A tyrosine that offers both a ring to lean on and a hydrogen-bonding hydroxyl stands beside a hydrophobic sheet surface on the target, a DUF1934 domain-containing protein. A 74-residue minibinder is modelled against this site. All structures and binding effects here are computed predictions, not experimental findings.

Target sequence: MKDNAIISLKTLQNIEGESEVNEIELKTKGTFAQKNGKFYIIYEESELTGFEDTTTTIKVTDDMVSMTRSGKFNSRMVFKCGQKRLCSYETPYGVIPVAVNPTRLESKLSEDGGQVNIEYTLDIDNSEYLRNRLNLTVEKTVG

Starting binder: MLFFFLERLFRELGIKSASIRLDSDDDHYLSVKIGGRTFPIAVDRDTSRDDLARAVREVYDASRDRDTPLPVRV

Here is the predicted structure of the unmutated complex.
């Protein structure tokens, strides 16, 4: 597929119980597609994002979002409210067990793009507990 | 864990806000906010993690000396 969209990912993260918030935003080219009532957002990672030679596919349905990395680094993180799930998260430094617990999921996507918002907590290797707010924005382009 | 490398680097340096711009064909950059100032760092498509980390550390060091010209290229 060819790039037809600008994908924006904005994360706000704080350590559980602390008020200080860290913010990182990515804007990148990617592909936005709709098939059988489901939305697909696809973009290439890089050394800058920490996942060289890796493609990220975000699948959005009415009540679920999944983020799948495929290539040099492989993982699948699934967001469905009410379900705490384990992910074997492959990184350049090894595989890390991560428990993902989504507390809010809102999708406002159409064939023209839109936004997805996810609030979730992470338990990283039973040692670090983070709260996250993710805003995903898709803007289709003509080019 | 969306930005694994940068999350680790920024935590090490105490950088709390940054943006990564890869939405054009030619101009890619990382902007970091330190002490209320924003420092753009131009990168190439082939910039290694080590080179990027060195550039971010140079910007951090320069932010502590307000008379020092800021490096903006990797």
């Amino acid at each position: 597929m060819k790039d037809n969209a600008i994908i924006s990912l904005k994360t706000l993260q704080n350590i559980e119980g602390e008020s200080e918030v860290n913010e990182i935003e990515l804007k990148t080219k990617g592909t936005f597609a709709q098939k059988n009532g489901k939305f697909y957002i696809i973009y290439e990672e890089s050394e800058l994002t920490g996942f060289e030679d890796t493609t990220t596919t975000i699948k959005v349905t009415d009540d679920m979002v999944s983020m799948t990395r495929s290539g040099k680094f492989n993982s699948r993180m699934v967001f469905k409210c009410g379900q705490k799930r384990l992910c074997s998260y492959e990184t350049p430094y090894g595989v890390i067990p991560v428990a993902v617990n989504p507390t809010r999921l809102e999708s406002k996507l159409s064939e023209d793009g839109g936004q997805v918002n996810i609030e979730y907590t992470l338990d990283i290797d039973n040692s670090e507990y983070l709260r996250n707010r993710l805003n995903l924005t898709v803007e289709k382009t003509v080019g | 864990m969306l930005f694994f490398f940068l999350e680790r680097l920024f935590r090490e340096l105490g950088i709390k806000s940054a943006s990564i711009r890869l939405d054009s064909d030619d101009d890619h950059y990382l902007s970091v906010k330190i002490g209320g100032r924003t420092f753009p760092i131009a990168v190439d498509r082939d910039t290694s993690r080590d080179d990027l980390a060195r550039a971010v550390r140079e910007v951090y060091d320069a932010s502590r000396d307000r008379d020092t010209p800021l490096p903006v290229r990797v």

That tyrosine, target Tyr89, meets binder Met1, and binder Leu2, Phe3 and Phe4 cover hydrophobic surface nearby. The binder's first strand pairs with the target strand running from Glu23 to Lys27. Each mutant is made from, and compared with, the best design so far.

## Positions 8 and 16

Which direction does binding move with R8M/K16N? Downward, in the prediction. Binder Asn16 keeps the backbone hydrogen bond to target Glu23 but loses lysine's salt bridge with target Glu20. That charge pair may be the cost, since binder position 8 has no steady target contact either way.

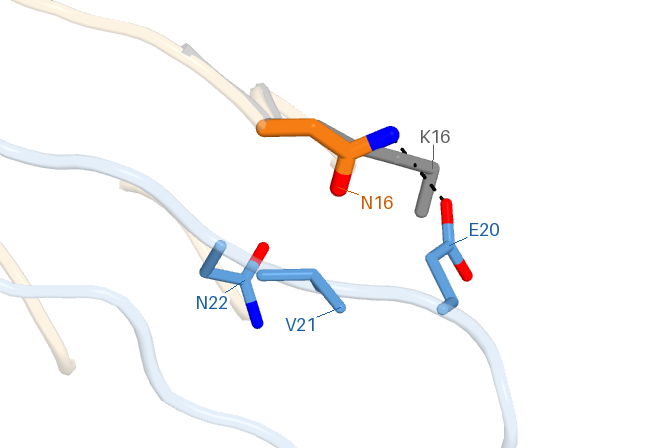
K16N near target Glu20, Val21 and Asn22, with the old side chain gray, the new one orange and target residues blue. The close-ups each come from a single predicted structure, whose polar contacts are dashed; the description keeps to bonds found in a majority of the models.

## Positions 1 and 2

Does M1F/L2P reduce how well the binder holds onto the target? Yes, the predicted hold is reduced. Binder Phe1 reaches target Met67 and Met77, and its backbone hydrogen bond moves from target Tyr89 to Tyr120. Binder Pro2 loses leucine's contacts with target Thr11 and Leu134, suggesting that proline is too compact here.

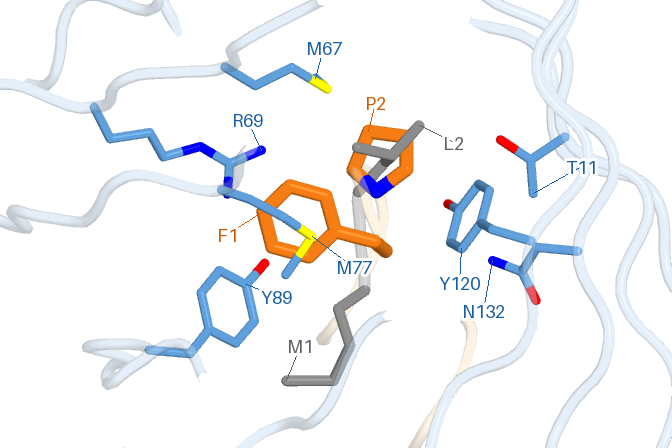
M1F/L2P among target Thr11, Met67, Met77, Tyr89 and Tyr120.

## Positions 1, 18, 20 and 48

Does M1L/A18M/I20M/S48T compromise recognition of the target? Yes, predicted recognition is severely compromised. The contacts do not explain it: binder Leu1 adds target Val98, both new methionines preserve strand pairing, and binder Thr48 stays peripheral, although binder Asp23 leaves target Lys27. Losing a strand-favoring isoleucine is one possible cause.

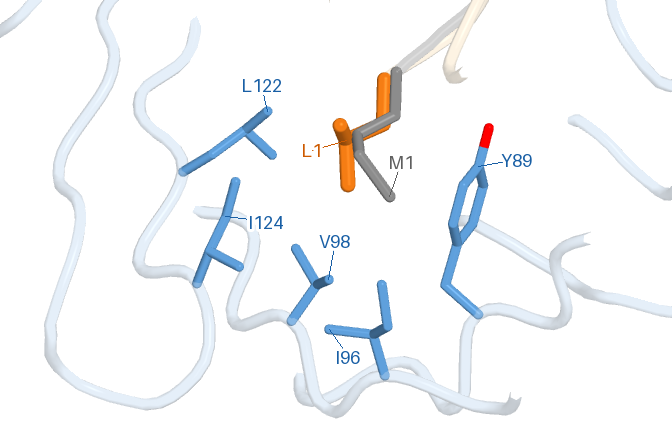
M1L beside target Tyr89, Val98 and Ile124.

## Positions 1 and 55

Would M1F/A55G disrupt binding to the target? Yes, modelled binding suffers. Binder Phe1 touches more of the target, including Met67, Met77 and Phe79, but backbone hydrogen bonds to target Glu23 and Glu25 disappear elsewhere. Binder Gly55 makes no steady target contact and may loosen the second helix, so either mutation could be responsible.

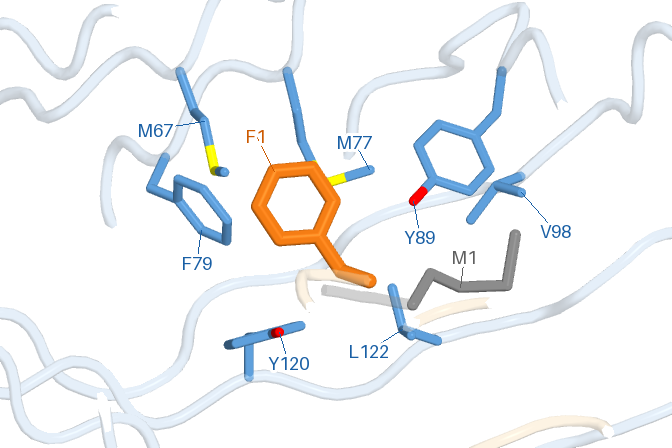
M1F among target Met67, Met77, Phe79 and Tyr89.

## Positions 1, 2, 3 and 6

Does M1L/L2P/F3H/L6Y leave binding unchanged? No, predicted binding goes down. Binder Leu1 stays on target Tyr89, and binder Tyr6 settles against target Leu48. However, binder His3 gives up phenylalanine's contacts with target Thr11, Ile24 and Leu26, and binder Pro2 retains only target Leu134. The lost hydrophobic coverage probably outweighs the gains.

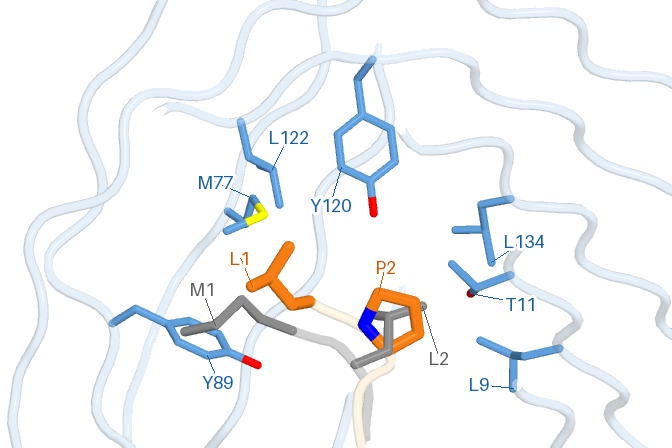
M1L/L2P near target Met77, Tyr89, Tyr120 and Leu134.

## Positions 4, 19, 22 and 24

Which direction does binding move with F4Q/S19T/L22Y/S24H? Sharply downward, as computed. Polar Gln4 in the binder's first helix loses target Phe51, Tyr93 and Ile96, while binder Tyr22 loses target Leu26 and Leu48. Two hydrophobic patches thus thin out together. Binder His24 reaches target Glu44 and binder Thr19 only grazes target Glu25, which seems poor compensation.

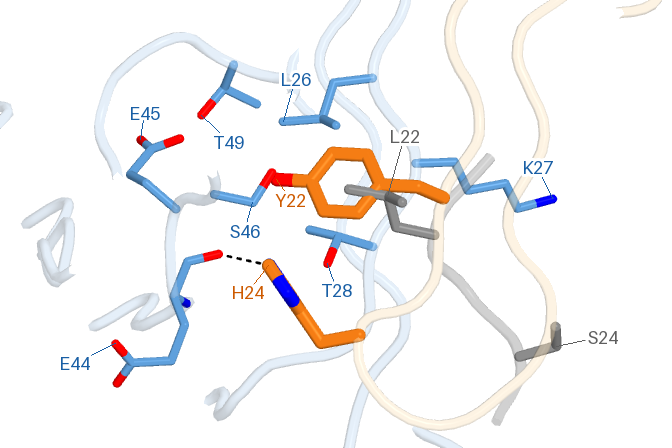
L22Y/S24H near target Leu26, Lys27, Thr28 and Glu44.

## Positions 3 and 11

Does F3V/R11Y loosen the binder's hold on the target? Yes, the predicted hold is greatly reduced. This mutant cannot be placed reliably, so its contacts are unknown. It removes the ring that lies on target Thr11, Ile24 and Leu26 and the charge that pairs with target Glu128, and either loss could matter.

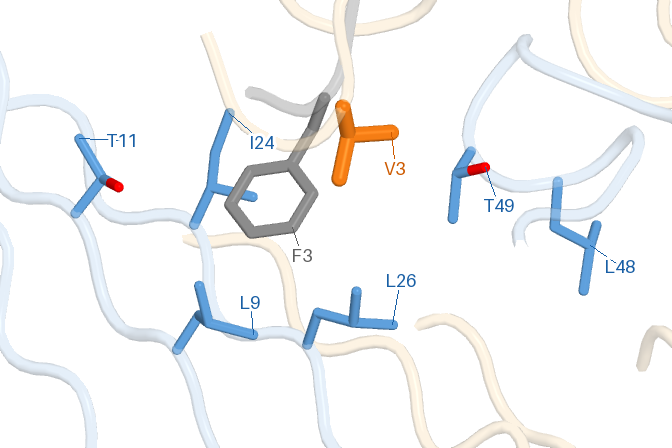
F3V with target Thr11, Ile24 and Leu26.

## Positions 4, 6, 17 and 25

Does F4Y/L6Y/S17N/D25I compromise recognition of the target? No, predicted recognition improves, and all four mutations are carried forward. Binder Tyr4 exchanges target Phe51 for Tyr89. Binder Tyr6 rests on target Leu48, which leucine only brushes, and hydrogen-bonds to its backbone.

In the binder's loops, Asn17 adds hydrogen bonds to target Val21 and Asn22, while Ile25 trades a salt bridge with target Lys29 for packing against target Ile6, Lys27, Thr28 and Lys29. Both ends of the paired strand may be better secured, but no single mutation can take the credit.

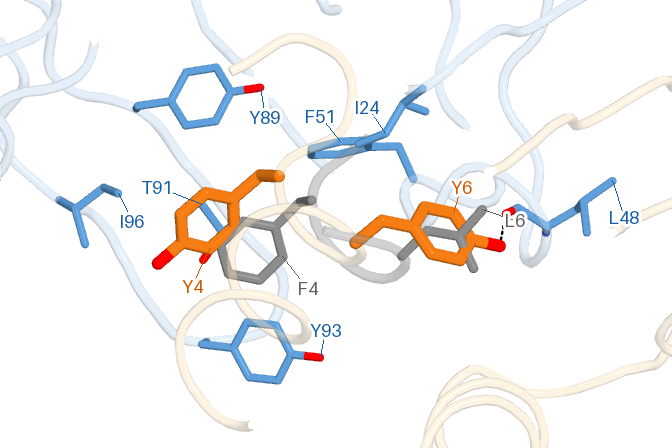
F4Y/L6Y near target Leu48, Phe51, Tyr89 and Tyr93.

## Positions 3 and 6

Would F3Y/Y6I disrupt binding to the target? Yes, modelled binding is badly disrupted. Binder Tyr3 leaves target Leu9 and Thr11 for Thr49, perhaps because its hydroxyl fits poorly in this largely nonpolar spot. Binder Ile6 touches target Ile24 but loses both the packing and the hydrogen bond at target Leu48.

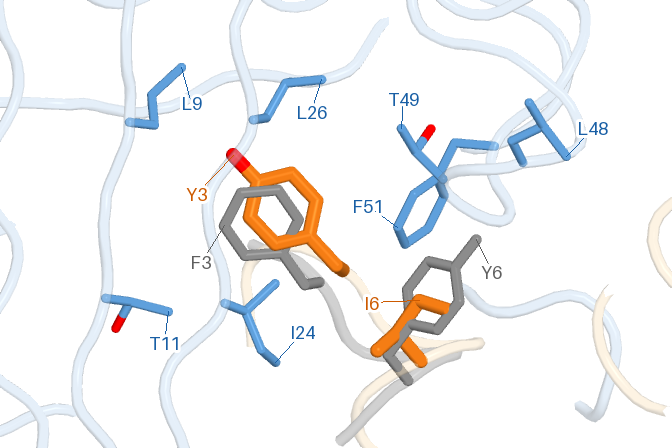
F3Y/Y6I among target Leu9, Thr11, Ile24, Leu48 and Thr49.

## Positions 6 and 22

Does Y6R/L22A leave binding unchanged? Yes, predicted binding is about the same, and neither mutation is kept. Binder Arg6 hydrogen-bonds to the backbone of target Glu47 and Leu48, plausibly standing in for the tyrosine hydroxyl. Binder Ala22 no longer reaches target Leu26 but preserves strand pairing and contact with target Leu48.

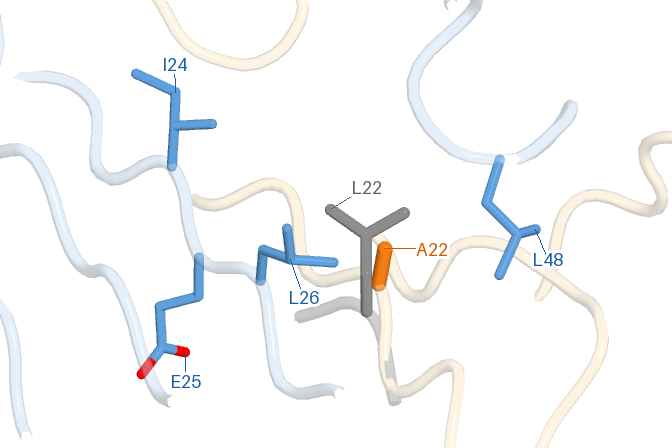
L22A beside target Glu25, Leu26 and Leu48.

## Positions 3 and 19

Which direction does binding move with F3Y/S19R? Downward, the model predicts. Binder Arg19 gains a salt bridge with target Glu23, yet binder Tyr3 again loses target Leu9. A charge pair along the strand may be too little to offset a poorer fit of the ring.

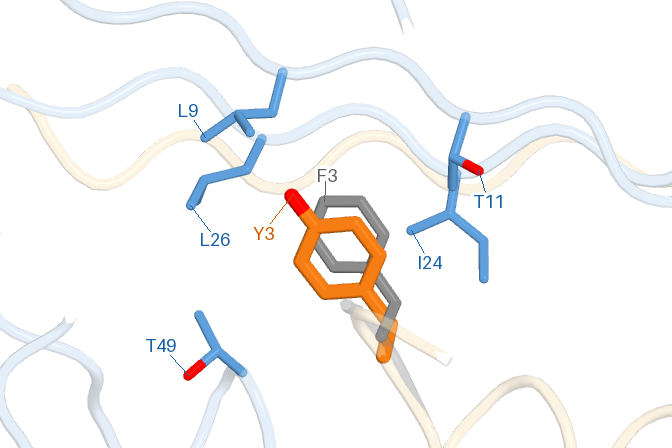
F3Y near target Leu9, Thr11, Ile24 and Leu26.

## Positions 5 and 49

Does F5Q/R49D reduce how well the binder holds on? Yes, the computed hold weakens. Binder Gln5 only skims target Tyr93, where phenylalanine lies against it. Binder Asp49 hydrogen-bonds to that tyrosine but forfeits arginine's salt bridge with target Glu52 and its contacts with target Glu47, Gly50 and Pro92. A negative charge probably suits this acidic region poorly.

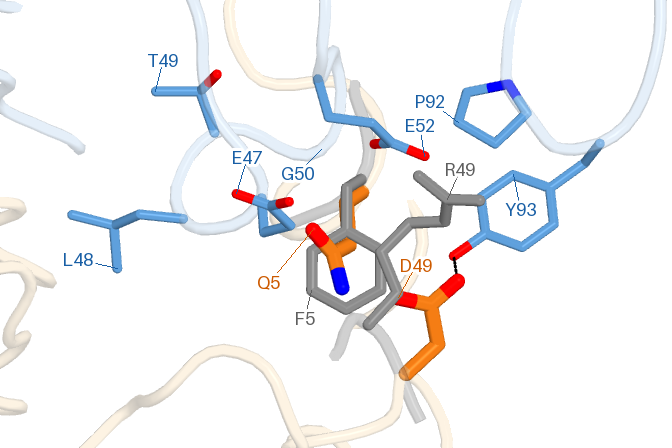
F5Q/R49D near target Glu47, Glu52, Pro92 and Tyr93.

## Positions 48 and 72

Does S48T/V72I compromise recognition of the target? No, modelled recognition improves, and both mutations join the best design so far. Their contacts offer no clear reason: binder Thr48, like serine, just brushes target Glu47, and binder position 72 has no steady target contact. Elsewhere, binder Met1 regains target Ile124, possibly through a subtle shift of the fold.

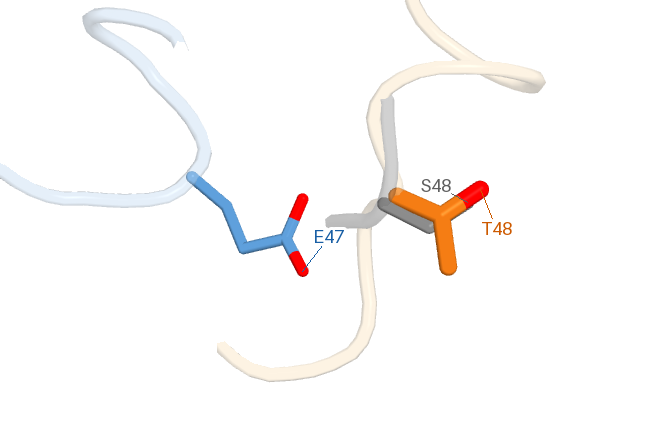
S48T beside target Glu47.

## Positions 18, 19, 23 and 25

Would A18L/S19Y/D23W/I25D disrupt binding? Yes, predicted binding falls steeply. Binder Leu18 keeps its backbone bonds, binder Tyr19 hydrogen-bonds to target Glu25, and binder Trp23 reaches target Ile6 and Lys27. Binder Asp25 restores the salt bridge with target Lys29 but abandons target Ile6, Lys27 and Thr28. That lost packing, or crowding along the strand, may be responsible.

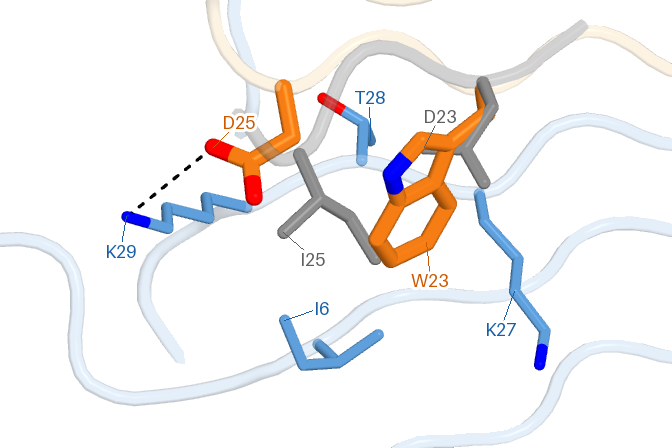
D23W/I25D near target Ile6, Lys27, Thr28 and Lys29.

## Positions 7, 10, 17 and 19

Does E7L/F10Y/N17V/S19H leave binding unchanged? No, computed binding drops a long way. Binder Val17 loses the hydrogen bonds to target Val21 and Asn22, and binder Tyr10 lifts away from target Asn22 and Ile24. Binder Leu7 swaps target Gln13 for Leu130, while binder His19 adds target Glu25. Fraying at this end of the strand pairing is a plausible cause.

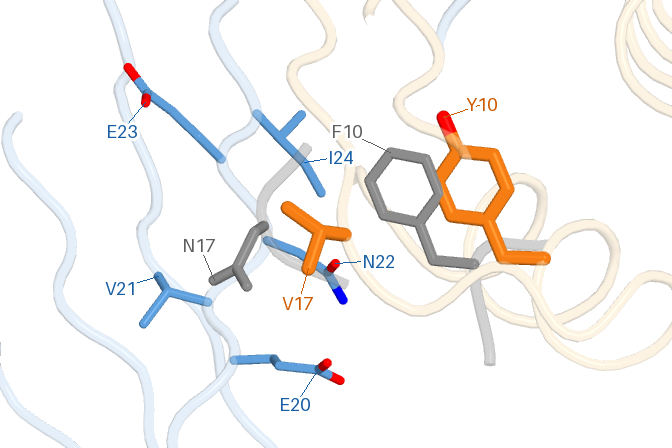
F10Y/N17V near target Glu20, Val21, Asn22 and Ile24.

## Positions 5 and 7

Which direction does binding move with F5R/E7R? Far downward, in the prediction. Binder Arg7 gains a salt bridge with target Glu128, and binder Arg5 bonds to the backbone of target Glu47 but loses target Tyr93. The missing aromatic contact may matter, as may crowding more positive charge beside binder Arg8 and Arg11.

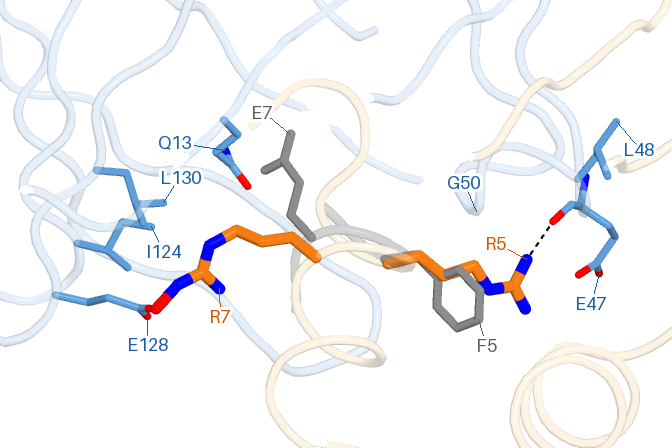
F5R/E7R near target Gln13, Glu47, Gly50 and Glu128.

## Positions 3 and 30

Does F3Y/L30Y weaken the binder's hold? Yes, the expected hold is much weaker. Binder Tyr30, in the second strand, makes fuller contact with target Leu48. Binder Tyr3 finds a hydrogen bond with target Tyr43 but leaves target Leu9 and Thr11. Every mutant containing F3Y loses target Leu9, which casts suspicion on the hydroxyl, although F3Y is never tested alone.

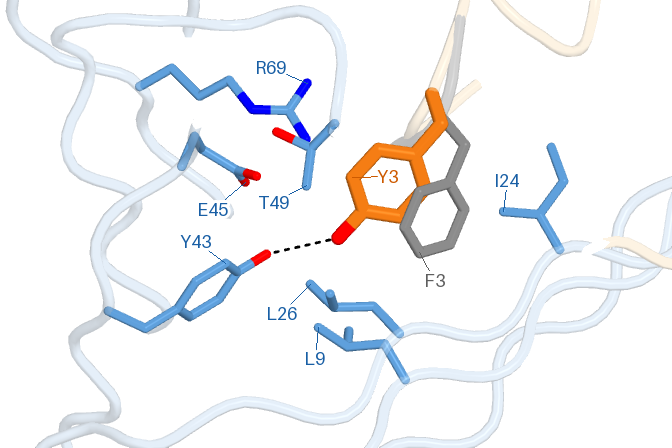
F3Y among target Leu9, Ile24, Leu26 and Tyr43.

## Positions 10 and 19

Does F10N/S19I compromise recognition of the target? No, predicted recognition improves, and both mutations are kept. Binder Asn10 retains target Asn22 and releases target Ile24, which binder Ile20 now touches. Binder Ile19 lies on target Glu23 as serine does, and binder Arg21 gains a salt bridge with target Glu25. The branched isoleucine may steady the strand, though the two mutations are not separated.

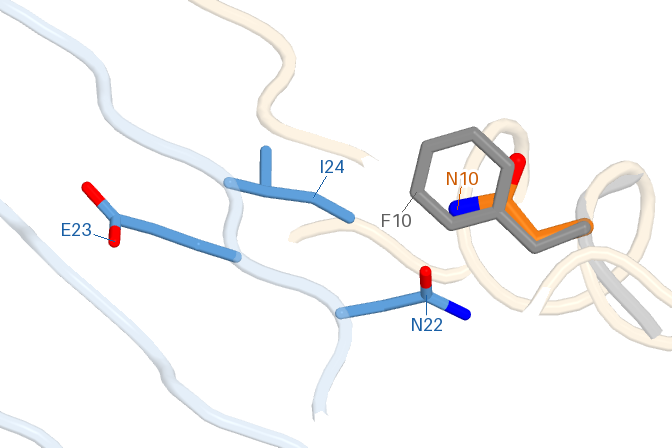
F10N beside target Asn22, Glu23 and Ile24.

## What this target wants

The best design overall carries F4Y/L6Y/F10N/S17N/S19I/D25I/S48T/V72I and is predicted to bind far better than the start, with a confidently modelled interface.

Final binder: MLFYFYERLNRELGIKNAIIRLDSIDDHYLSVKIGGRTFPIAVDRDTTRDDLARAVREVYDASRDRDTPLPIRV

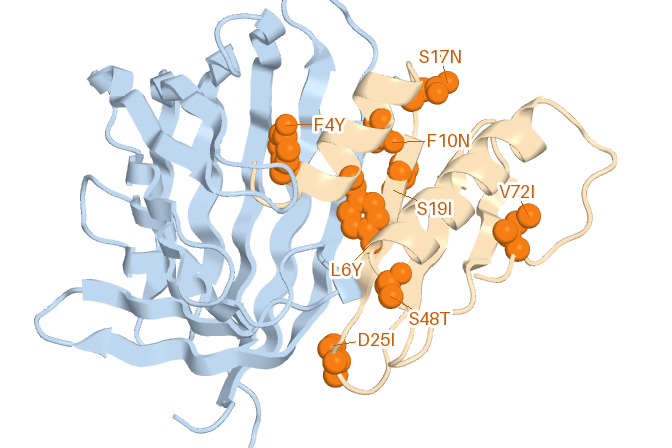
The final complex, with the target pale blue, the binder pale orange and side chains that differ from the start as orange spheres.

The predictions favor a hydrophobic start to the binder: Met1 against target Tyr89, Leu2 against target Met67 and Leu134, and Phe3 across target Leu9, Thr11, Ile24 and Leu26. They also favor aromatic rings at binder positions 4 and 5, near target Tyr93, and a long hydrogen-bond donor at position 6 that reaches the backbone of target Leu48.

Along the target strand, the favored binder keeps its backbone pairing, with isoleucines at positions 19 and 20 and another at position 25 against target Ile6. Binder Arg11, Arg21, Arg49 and Lys16 supply positive charges for the target's glutamates.

Mutants fare worse in the predictions when they replace binder Met1 or Phe3, put proline at position 2, remove the rings at positions 4 or 5, or reverse the charge at position 49. Because mutations always come in groups, these preferences are inferences. An added salt bridge or hydrogen bond often fails to rescue predicted binding when existing hydrophobic packing is lost.